# Fitting a nanobody to a DMP19 domain

The target, a DNA mimic protein DMP19 C-terminal domain-containing protein from Bacteroidota, posed a problem of mixed chemistry. Its site set aromatic side chains among charged and polar ones, so a binder had to cover greasy surface while compensating any polar groups it took away from water.

Target sequence: MKRLDSARKSPSDVFRNEIIAETVVTHLMKTQETLTNEELIDYVYYDIAGKYLNEKINDWSQTKLWYNTVLELSEPVRYTYGIGVLNMQVMNGGFEQYYDNDYGIFAEETLNGLKKIGAELTFELLKSSVEIMKKHKEPKMDLFDFITESKYWENKEIEQVLDRVTEEYWNLEDKENLTELLGNYLRNCEIK

Starting nanobody: QVQLVETGGGLVQPGGSLRLSCTASGFTIGSDWMNWVRQAPGKGLEWLSGIKQRSDDTYYADSVKGRFTISRDNAKNTLYLQMNSLQPDDTAVYFCARVLRLGKDLYYVYWGQGTQVTVSS

Computed backbone of the complex, before any changes:
């Protein structure tokens, strides 16, 4: 399920596109009703993580600021953000898009989250993508710098692994329900 | 529950003025990127104005520049649109919209329910 327009837009462009209008989410007023797993995830992702990031980040091109700000989130919120951006990017353009847009800087934290919620199939696919990146990075370069500064896209072995795990991810939809796993995890957490 | 509620719409004569309000509940507007958008009968959405982190960090579409003024009052958790020199072409449903950025290329728009503005003799 795709909820976001992945294209870079100016403020006026964000609203001129009917695709943006199709992603409008209305929070329903429900008297004393428990949120669904999807509604709980959306609340944590948009209204907790999103609110915090927008308060703290005034220049999103500063990737280290973005990274460190996400690490300030509480563990349940941080895992929800990581899994959320993983799913949105991979479903839209595969693992290549996930790394190309620098979301791969969160991959190791996202692995921790996937393990915590019991998403074993998704975990193995993301782990494979991290392992091929680590295989080809220079020993002294940390993974963050390799993802953000290297020309990893020129490596054919990386390309092949990212293509394979993308295809496998797209075929996971009915085999591992991320919404249920993440939602059930969140219901047992104190969310701040 | 996060909610945006627009008020202040109605019927005005050409040349008149209206002030729209958008009150937020369930979150604090604060320094959020807040916007006004309208939809005229039979037309698509038209972005009108936005305000970002600072209260003087305001933006306007050419079609309303000089006539409309966006502002917010954080003590009341309310966004405003002052509309002057209204003409029949300004007839529309007006929406308050909150934009959240989730990444370098990820945006989420949260909408109010809208308020009708009708400019007619």
């Amino acid at each position: 399920m795709k909820r976001l327009d992945s294209a870079r837009k100016s403020p006026s462009d964000v609203f001129r596109n009917e695709i943006i209008a199709e992603t409008v989410v209305t929070h329903l007023m429900k008297t004393q009703e428990t949120l669904t797993n999807e509604e709980l995830i959306d609340y944590v992702y948009y209204d907790i993580a999103g609110k915090y990031l927008n308060e703290k980040i005034n220049d999103w091109s500063q990737t280290k600021l973005w990274y460190n700000t996400v690490l300030e989130l509480s563990e349940p919120v941080r895992y929800t953000y990581g899994i959320g951006v993983l799913n949105m990017q991979v479903m839209n353009g595969g693992f290549e898009q996930y790394y190309d847009n620098d979301y791969g800087i969160f991959a190791e934290e996202t692995l921790n989250g996937l393990k915590k919620i019991g998403a074993e199939l998704t975990f193995e696919l993301l782990k494979s993508s991290v392992e091929i990146m680590k295989k080809h990075k220079e020993p002294k370069m940390d993974l963050f710098d390799f993802i953000t500064e290297s020309k990893y896209w020129e490596n054919k072995e990386i390309e092949q692994v990212l293509d394979r795990v993308t295809e496998e991810y797209w075929n996971l939809e009915d085999k591992e329900n991320l919404t249920e796993l993440l939602g059930n995890y969140l219901r047992n957490c104190e969310i701040k | 529950q996060v909610q945006l509620v627009e008020t202040g719409g109605g019927l005005v004569q050409p040349g008149g003025s209206l002030r729209l309000s958008c009150t937020a509940s369930g979150f604090t507007i604060g320094s959020d990127w807040m916007n006004w958008v309208r939809q005229a009968p039979g037309k698509g959405l038209e972005w009108l104005s936005g305000i970002k982190q600072r209260s003087d960090d305001t933006y306007y579409a050419d079609s309303v520049k000089g006539r409309f003024t966006i502002s917010r009052d954080n003590a009341k958790n309310t966004l405003y649109l002052q509309m002057n020199s209204l003409q029949p072409d300004d007839t529309a449903v007006y929406f308050c919209a909150r934009v959240l950025r989730l990444g370098k290329d990820l945006y989420y728009v949260y909408w109010g329910q809208g308020t009708q503005v009708t400019v007619s003799s």

All structures and effects on binding described here were computed, not measured. Numbering is sequential along each chain, and residues belong to the nanobody unless marked as the target's. Each variant was made from the incumbent, the best design up to that point.

## 1. S31->D, Y108->R, V109->I

S31 in CDR1 had no steady contact, while in CDR3, Y108 lay against target V25 and Y46, and V109 against target F15. The variant ranked higher and became the incumbent. R108 kept only target Y46, I109 reached target E18 as well as F15, and D31 sat near the like-charged target E55. The larger isoleucine may have improved packing, but no substitution was tested alone.

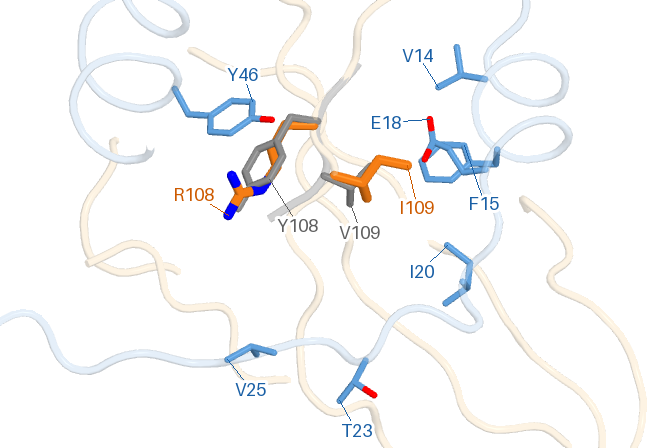
Y108->R and V109->I (old side chains gray, new orange) beside target F15, E18, V25 and Y46 (blue). Dashes in these pictures mark polar contacts in a single prediction; the discussion ignores those that don't recur across predictions.

## 2. K104->P, R108->Y

K104 in CDR3 touched target W66, formed a salt bridge with target D102, and hydrogen-bonded to target T63 and, through the backbone, Y103. R108 touched target Y46. The pair ranked lower. Proline met target W60, W66 and Y103 without those polar bonds, and Y108 stayed on target Y46. Either substitution could have been responsible.

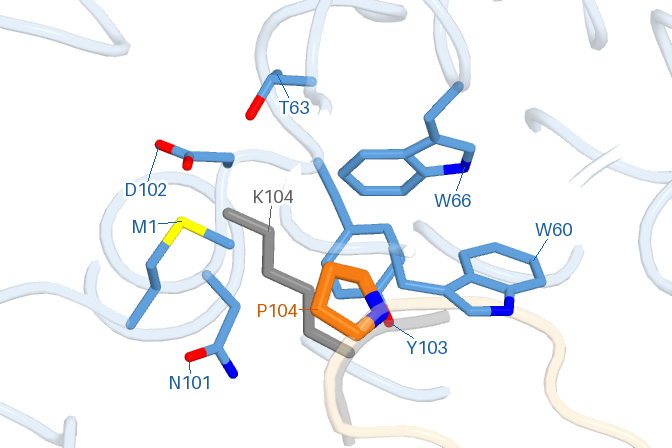
K104->P among target W60, T63, W66, D102 and Y103.

## 3. D105->H

D105 in CDR3 hydrogen-bonded to target Q89, N101 and Y103. Histidine was predicted to weaken binding. It lost those bonds and merely brushed the target, suggesting that a compact carboxylate suited this cluster of hydrogen-bond donors better than a ring.

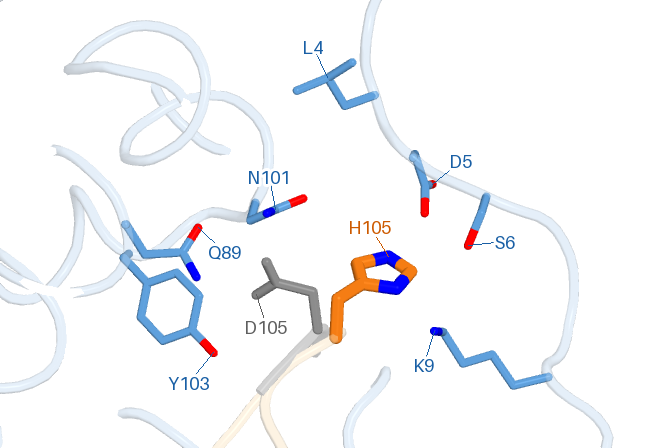
D105->H near target Q89, N101 and Y103.

## 4. Y107->V, R108->N

In CDR3, Y107 rested on target V14 and R108 on target Y46. This variant ranked below the incumbent. Both smaller residues kept their partners, but hydrogen bonds elsewhere to target N58 and D47 disappeared. The local contacts did not explain the decline.

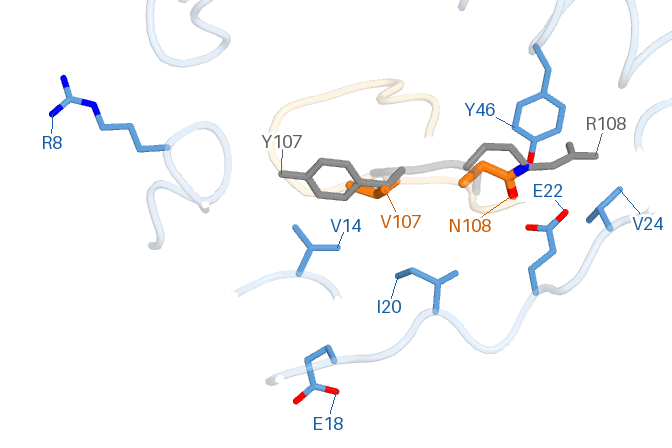
Y107->V and R108->N near target V14 and Y46.

## 5. L100->Y, I109->K

L100 in CDR3 lay against target Y46, G50 and N54, and I109 against target F15 and E18. The result ranked far lower, with no reliable binding geometry. Tyrosine may have crowded the target helix, or lysine may have buried a charge beside target F15.

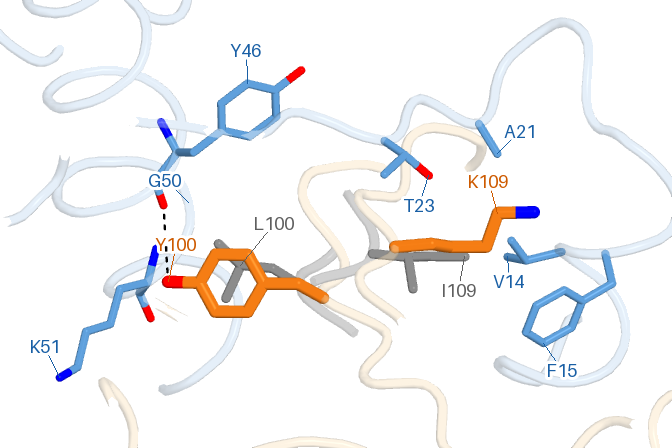
L100->Y and I109->K with target F15, Y46 and G50.

## 6. R101->Q

R101 in CDR3 touched target W60 and made a backbone hydrogen bond to target N54. Glutamine was predicted to strengthen binding and was carried forward. It preserved both contacts and added a hydrogen bond to target W60, probably because its shorter, neutral side chain fitted better beside the indole.

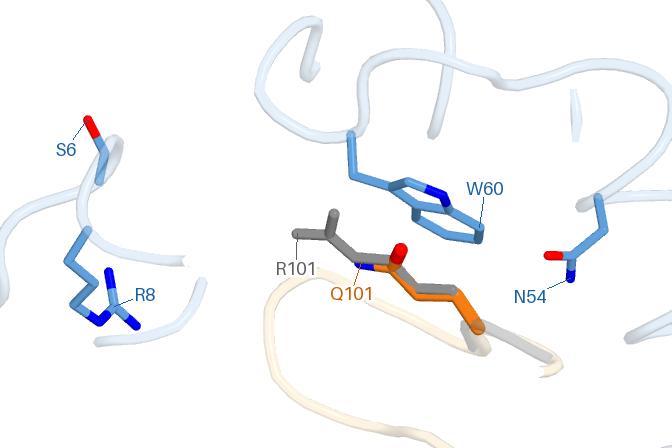
R101->Q beside target N54 and W60.

## 7. R54->N, K104->P

R54 in CDR2 grazed target E55, while K104 combined its polar bonds with packing against target W60 and W66. The ranking was essentially unchanged, and the incumbent stayed. Asparagine remained peripheral, and proline lay against target W60, W66 and Y103, perhaps offsetting the lost bonds.

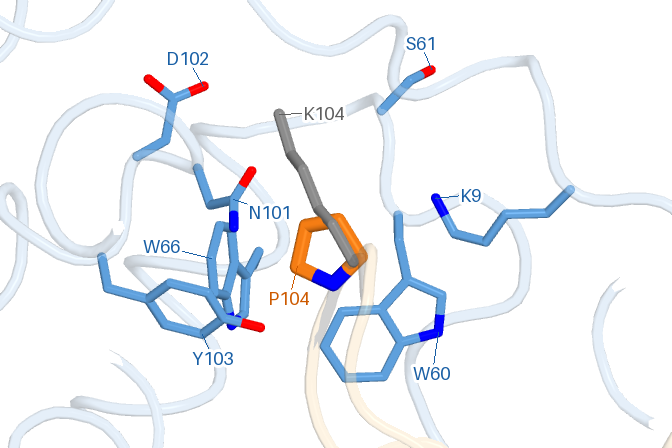
K104->P with target W60, W66, D102 and Y103.

## 8. L106->M, R108->V

L106 in CDR3 nestled among target V85, M88 and Y103, and R108 met target Y46. The variant ranked lower. The nanobody shifted, leaving M106 against target L4 and V108 scarcely engaged, while N35 and V37 lost target F15. Disruption of both hydrophobic patches was a plausible cause, though either substitution could have triggered it.

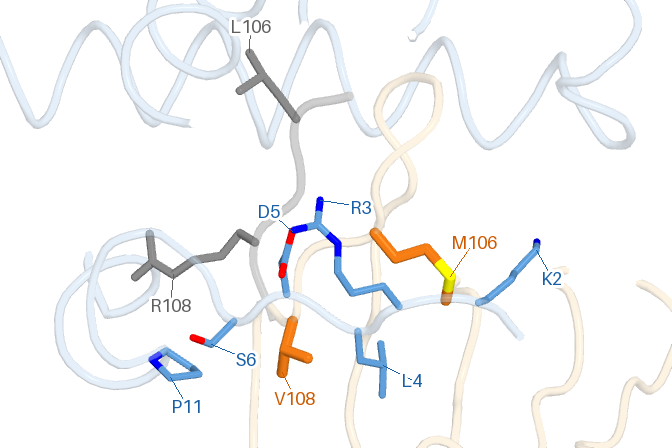
L106->M and R108->V near target R3, L4 and D5, with the old binder laid onto the new pose.

## 9. K104->P

Here K104, bonded to target T63, D102 and Y103, was replaced alone. Predicted binding stayed about the same, so lysine was retained. Proline again contacted target W60, W66 and Y103, apparently an even trade of polar bonds for packing. In hindsight, R108->Y was the likelier liability in variant 2, although the incumbent had since changed.

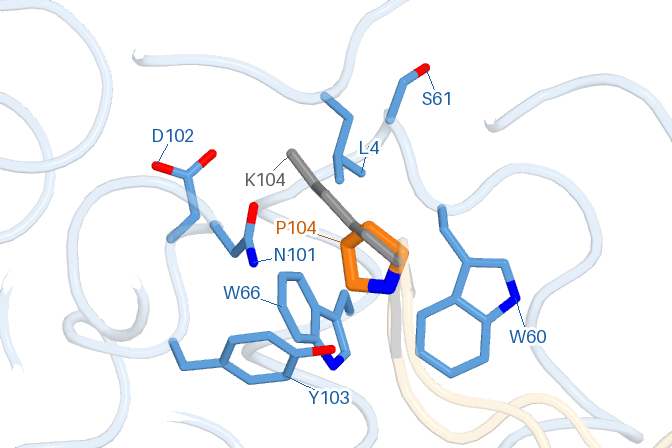
K104->P beside target W60, W66 and Y103.

## 10. L102->I, D105->Y, Y107->T

L102 in CDR3 touched target Y45 and Y46, with a backbone hydrogen bond to target Y81. D105 held its polar network, and Y107 touched target V14. Together the substitutions were predicted to weaken binding. In a shifted pose, I102 kept leucine's contacts, T107 made only glancing ones, and Y105 left the network for target A7. As in variant 3, losing aspartate probably contributed.

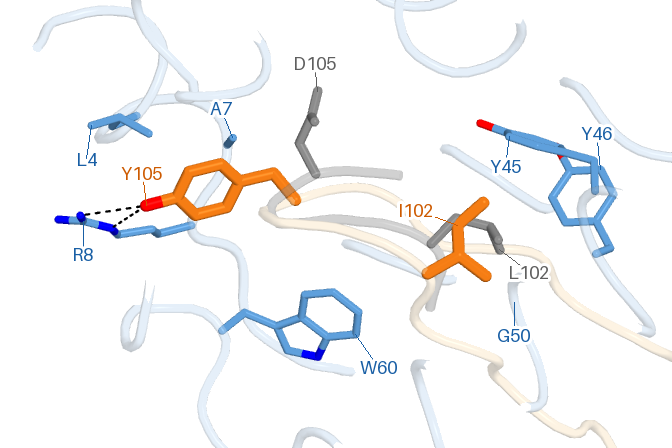
L102->I and D105->Y near target A7, Y45 and Y46.

## 11. R54->V, Y59->E, G103->V

R54 and Y59 in CDR2 skimmed target E55 and P11, respectively, and G103 in CDR3 lightly touched target W60, W66, Y81 and Y103. This combination ranked far lower and could not be placed with confidence. Valine may have lacked room among those rings, but the CDR2 substitutions could also have mattered.

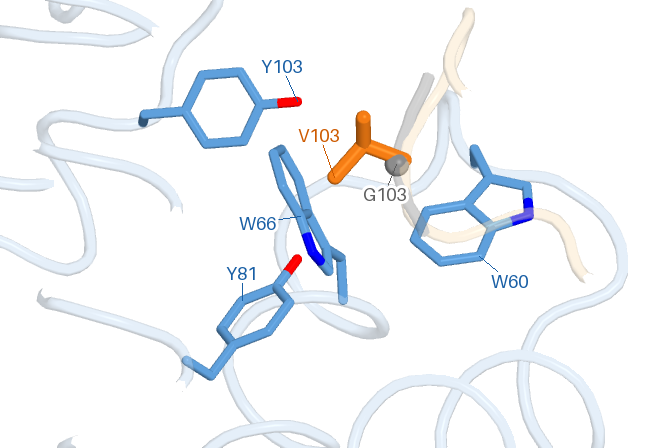
G103->V among target W60, W66, Y81 and Y103.

## 12. V99->F, Q101->L, G103->S

V99 in CDR3 contacted target V14 and F15, Q101 bonded to target N54 and W60, and G103 faced the aromatic cluster. The variant ranked far below the incumbent, and its pose was uncertain. Leucine could not supply glutamine's side-chain hydrogen bond, and added bulk at 99 or 103 may have caused crowding.

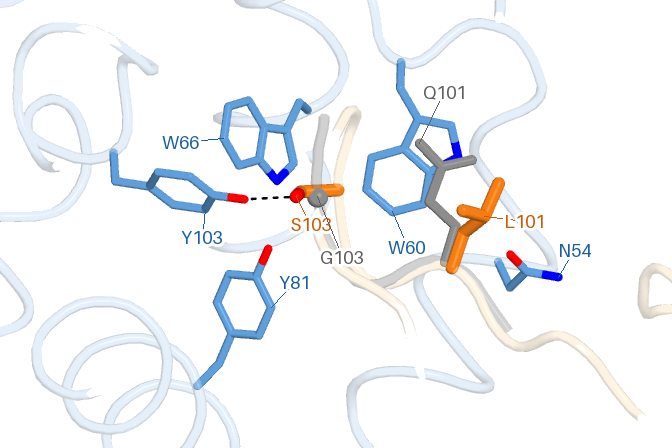
Q101->L and G103->S with target N54, W60 and W66.

## 13. G103->V, Y107->R

G103 bordered the same rings, and Y107 leaned on target V14. The pair was predicted to weaken binding greatly, and no dependable pose emerged. Every replacement of G103 had now accompanied a steep decline, suggesting a need for glycine's small size or flexibility, although none was isolated.

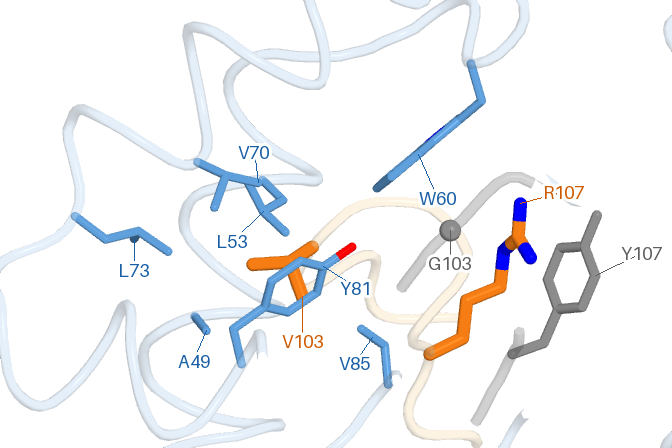
G103->V and Y107->R laid onto the earlier pose, with target W60, Y81 and V85.

## 14. V99->P, L106->G, Y107->R

V99 touched target V14 and F15, L106 met target V85, M88 and Y103, and Y107 shared target V14. The variant ranked far lower, leaving no trustworthy contacts to inspect. Removing the leucine side chain, constraining the backbone with proline or adding charge could each have unsettled CDR3.

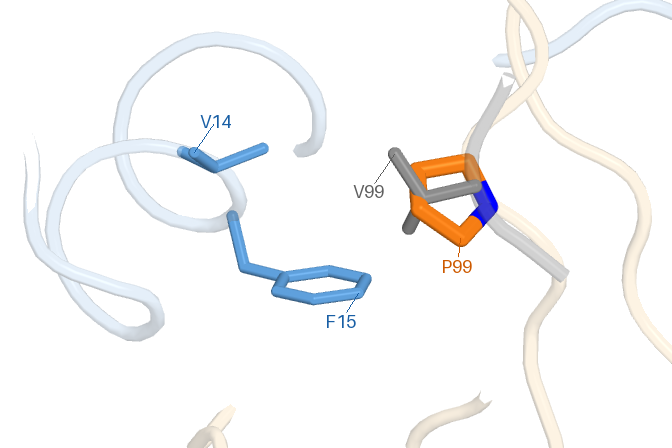
V99->P laid onto the earlier pose, beside target V14 and F15.

## 15. D32->Y, K52->L

Neither D32 in CDR1 nor K52 in CDR2 had a persistent target partner. The variant ranked higher and replaced the incumbent. Y32 settled against target N54, L52 grazed target R8, and R54 gained hydrogen bonds to target N58 and the backbone of target N54. New packing or the removal of charges from the interface edge may have helped.

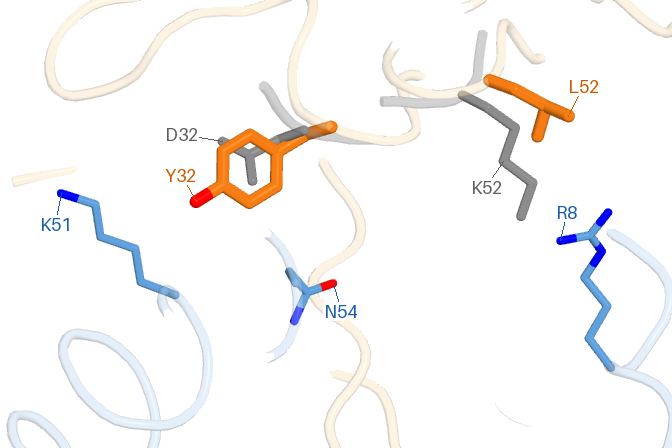
D32->Y and K52->L near target R8, K51 and N54.

## 16. Q101->S, L102->W, R108->G

Q101 engaged target N54 and W60, L102 engaged target Y45, Y46 and Y81, and R108 also touched target Y46. A far lower ranking followed, without a credible pose. Tryptophan may have been too large, while serine and glycine likely gave up useful contacts.

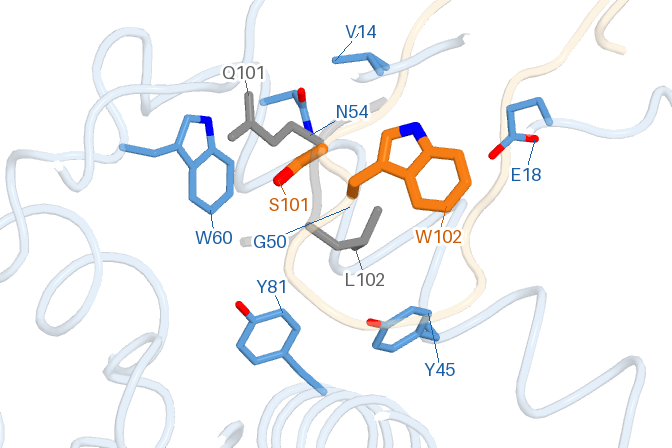
Q101->S and L102->W laid onto the earlier pose, with target Y45, N54, W60 and Y81.

## 17. Y32->D, R108->Y

Y32 lay against target N54 and R108 against target Y46. Restoring both starting residues was predicted to weaken binding. D32 hardly reached target N54, whereas Y108 kept target Y46. This fitted a benefit from tyrosine at 32, arginine at 108, or both.

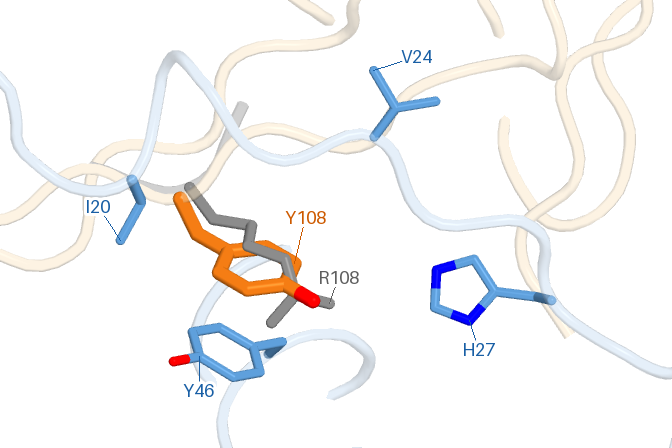
R108->Y near target V24, H27 and Y46.

## What the target wanted

Variant 15 was the best overall, carrying S31->D, D32->Y, K52->L, R101->Q, Y108->R and V109->I. It ranked far higher than the start, and its interface was predicted with moderate confidence.

Final nanobody: QVQLVETGGGLVQPGGSLRLSCTASGFTIGDYWMNWVRQAPGKGLEWLSGILQRSDDTYYADSVKGRFTISRDNAKNTLYLQMNSLQPDDTAVYFCARVLQLGKDLYRIYWGQGTQVTVSS

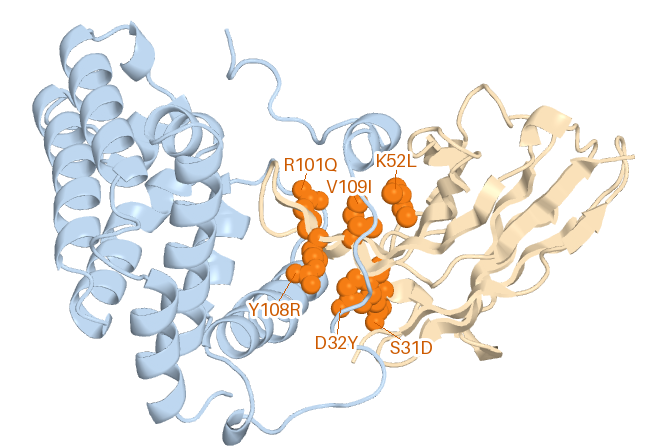
The final complex, with the target pale blue, the binder pale orange and side chains that differ from the start as orange spheres.

The predictions favored an interface carried mainly by CDR3. Aliphatic side chains covered the hydrophobic patches: V99 and I109 joined framework V37, W47 and W111 around target F15, L100 and L102 covered target Y46, and L106 met target V85, M88 and Y103.

The clearest preferences, from single substitutions, were polar: glutamine at 101 for target W60, and aspartate at 105 for target Q89, N101 and Y103. Position 104 accepted lysine or proline. Support for Y32 with L52, for G103 and for R108 came only from combined substitutions.

The predictions argued against rings at 105 and, less certainly, against any side chain at 103, bulky aromatics at 99, 100 or 102, replacing L106, and positive charge at 107 or 109.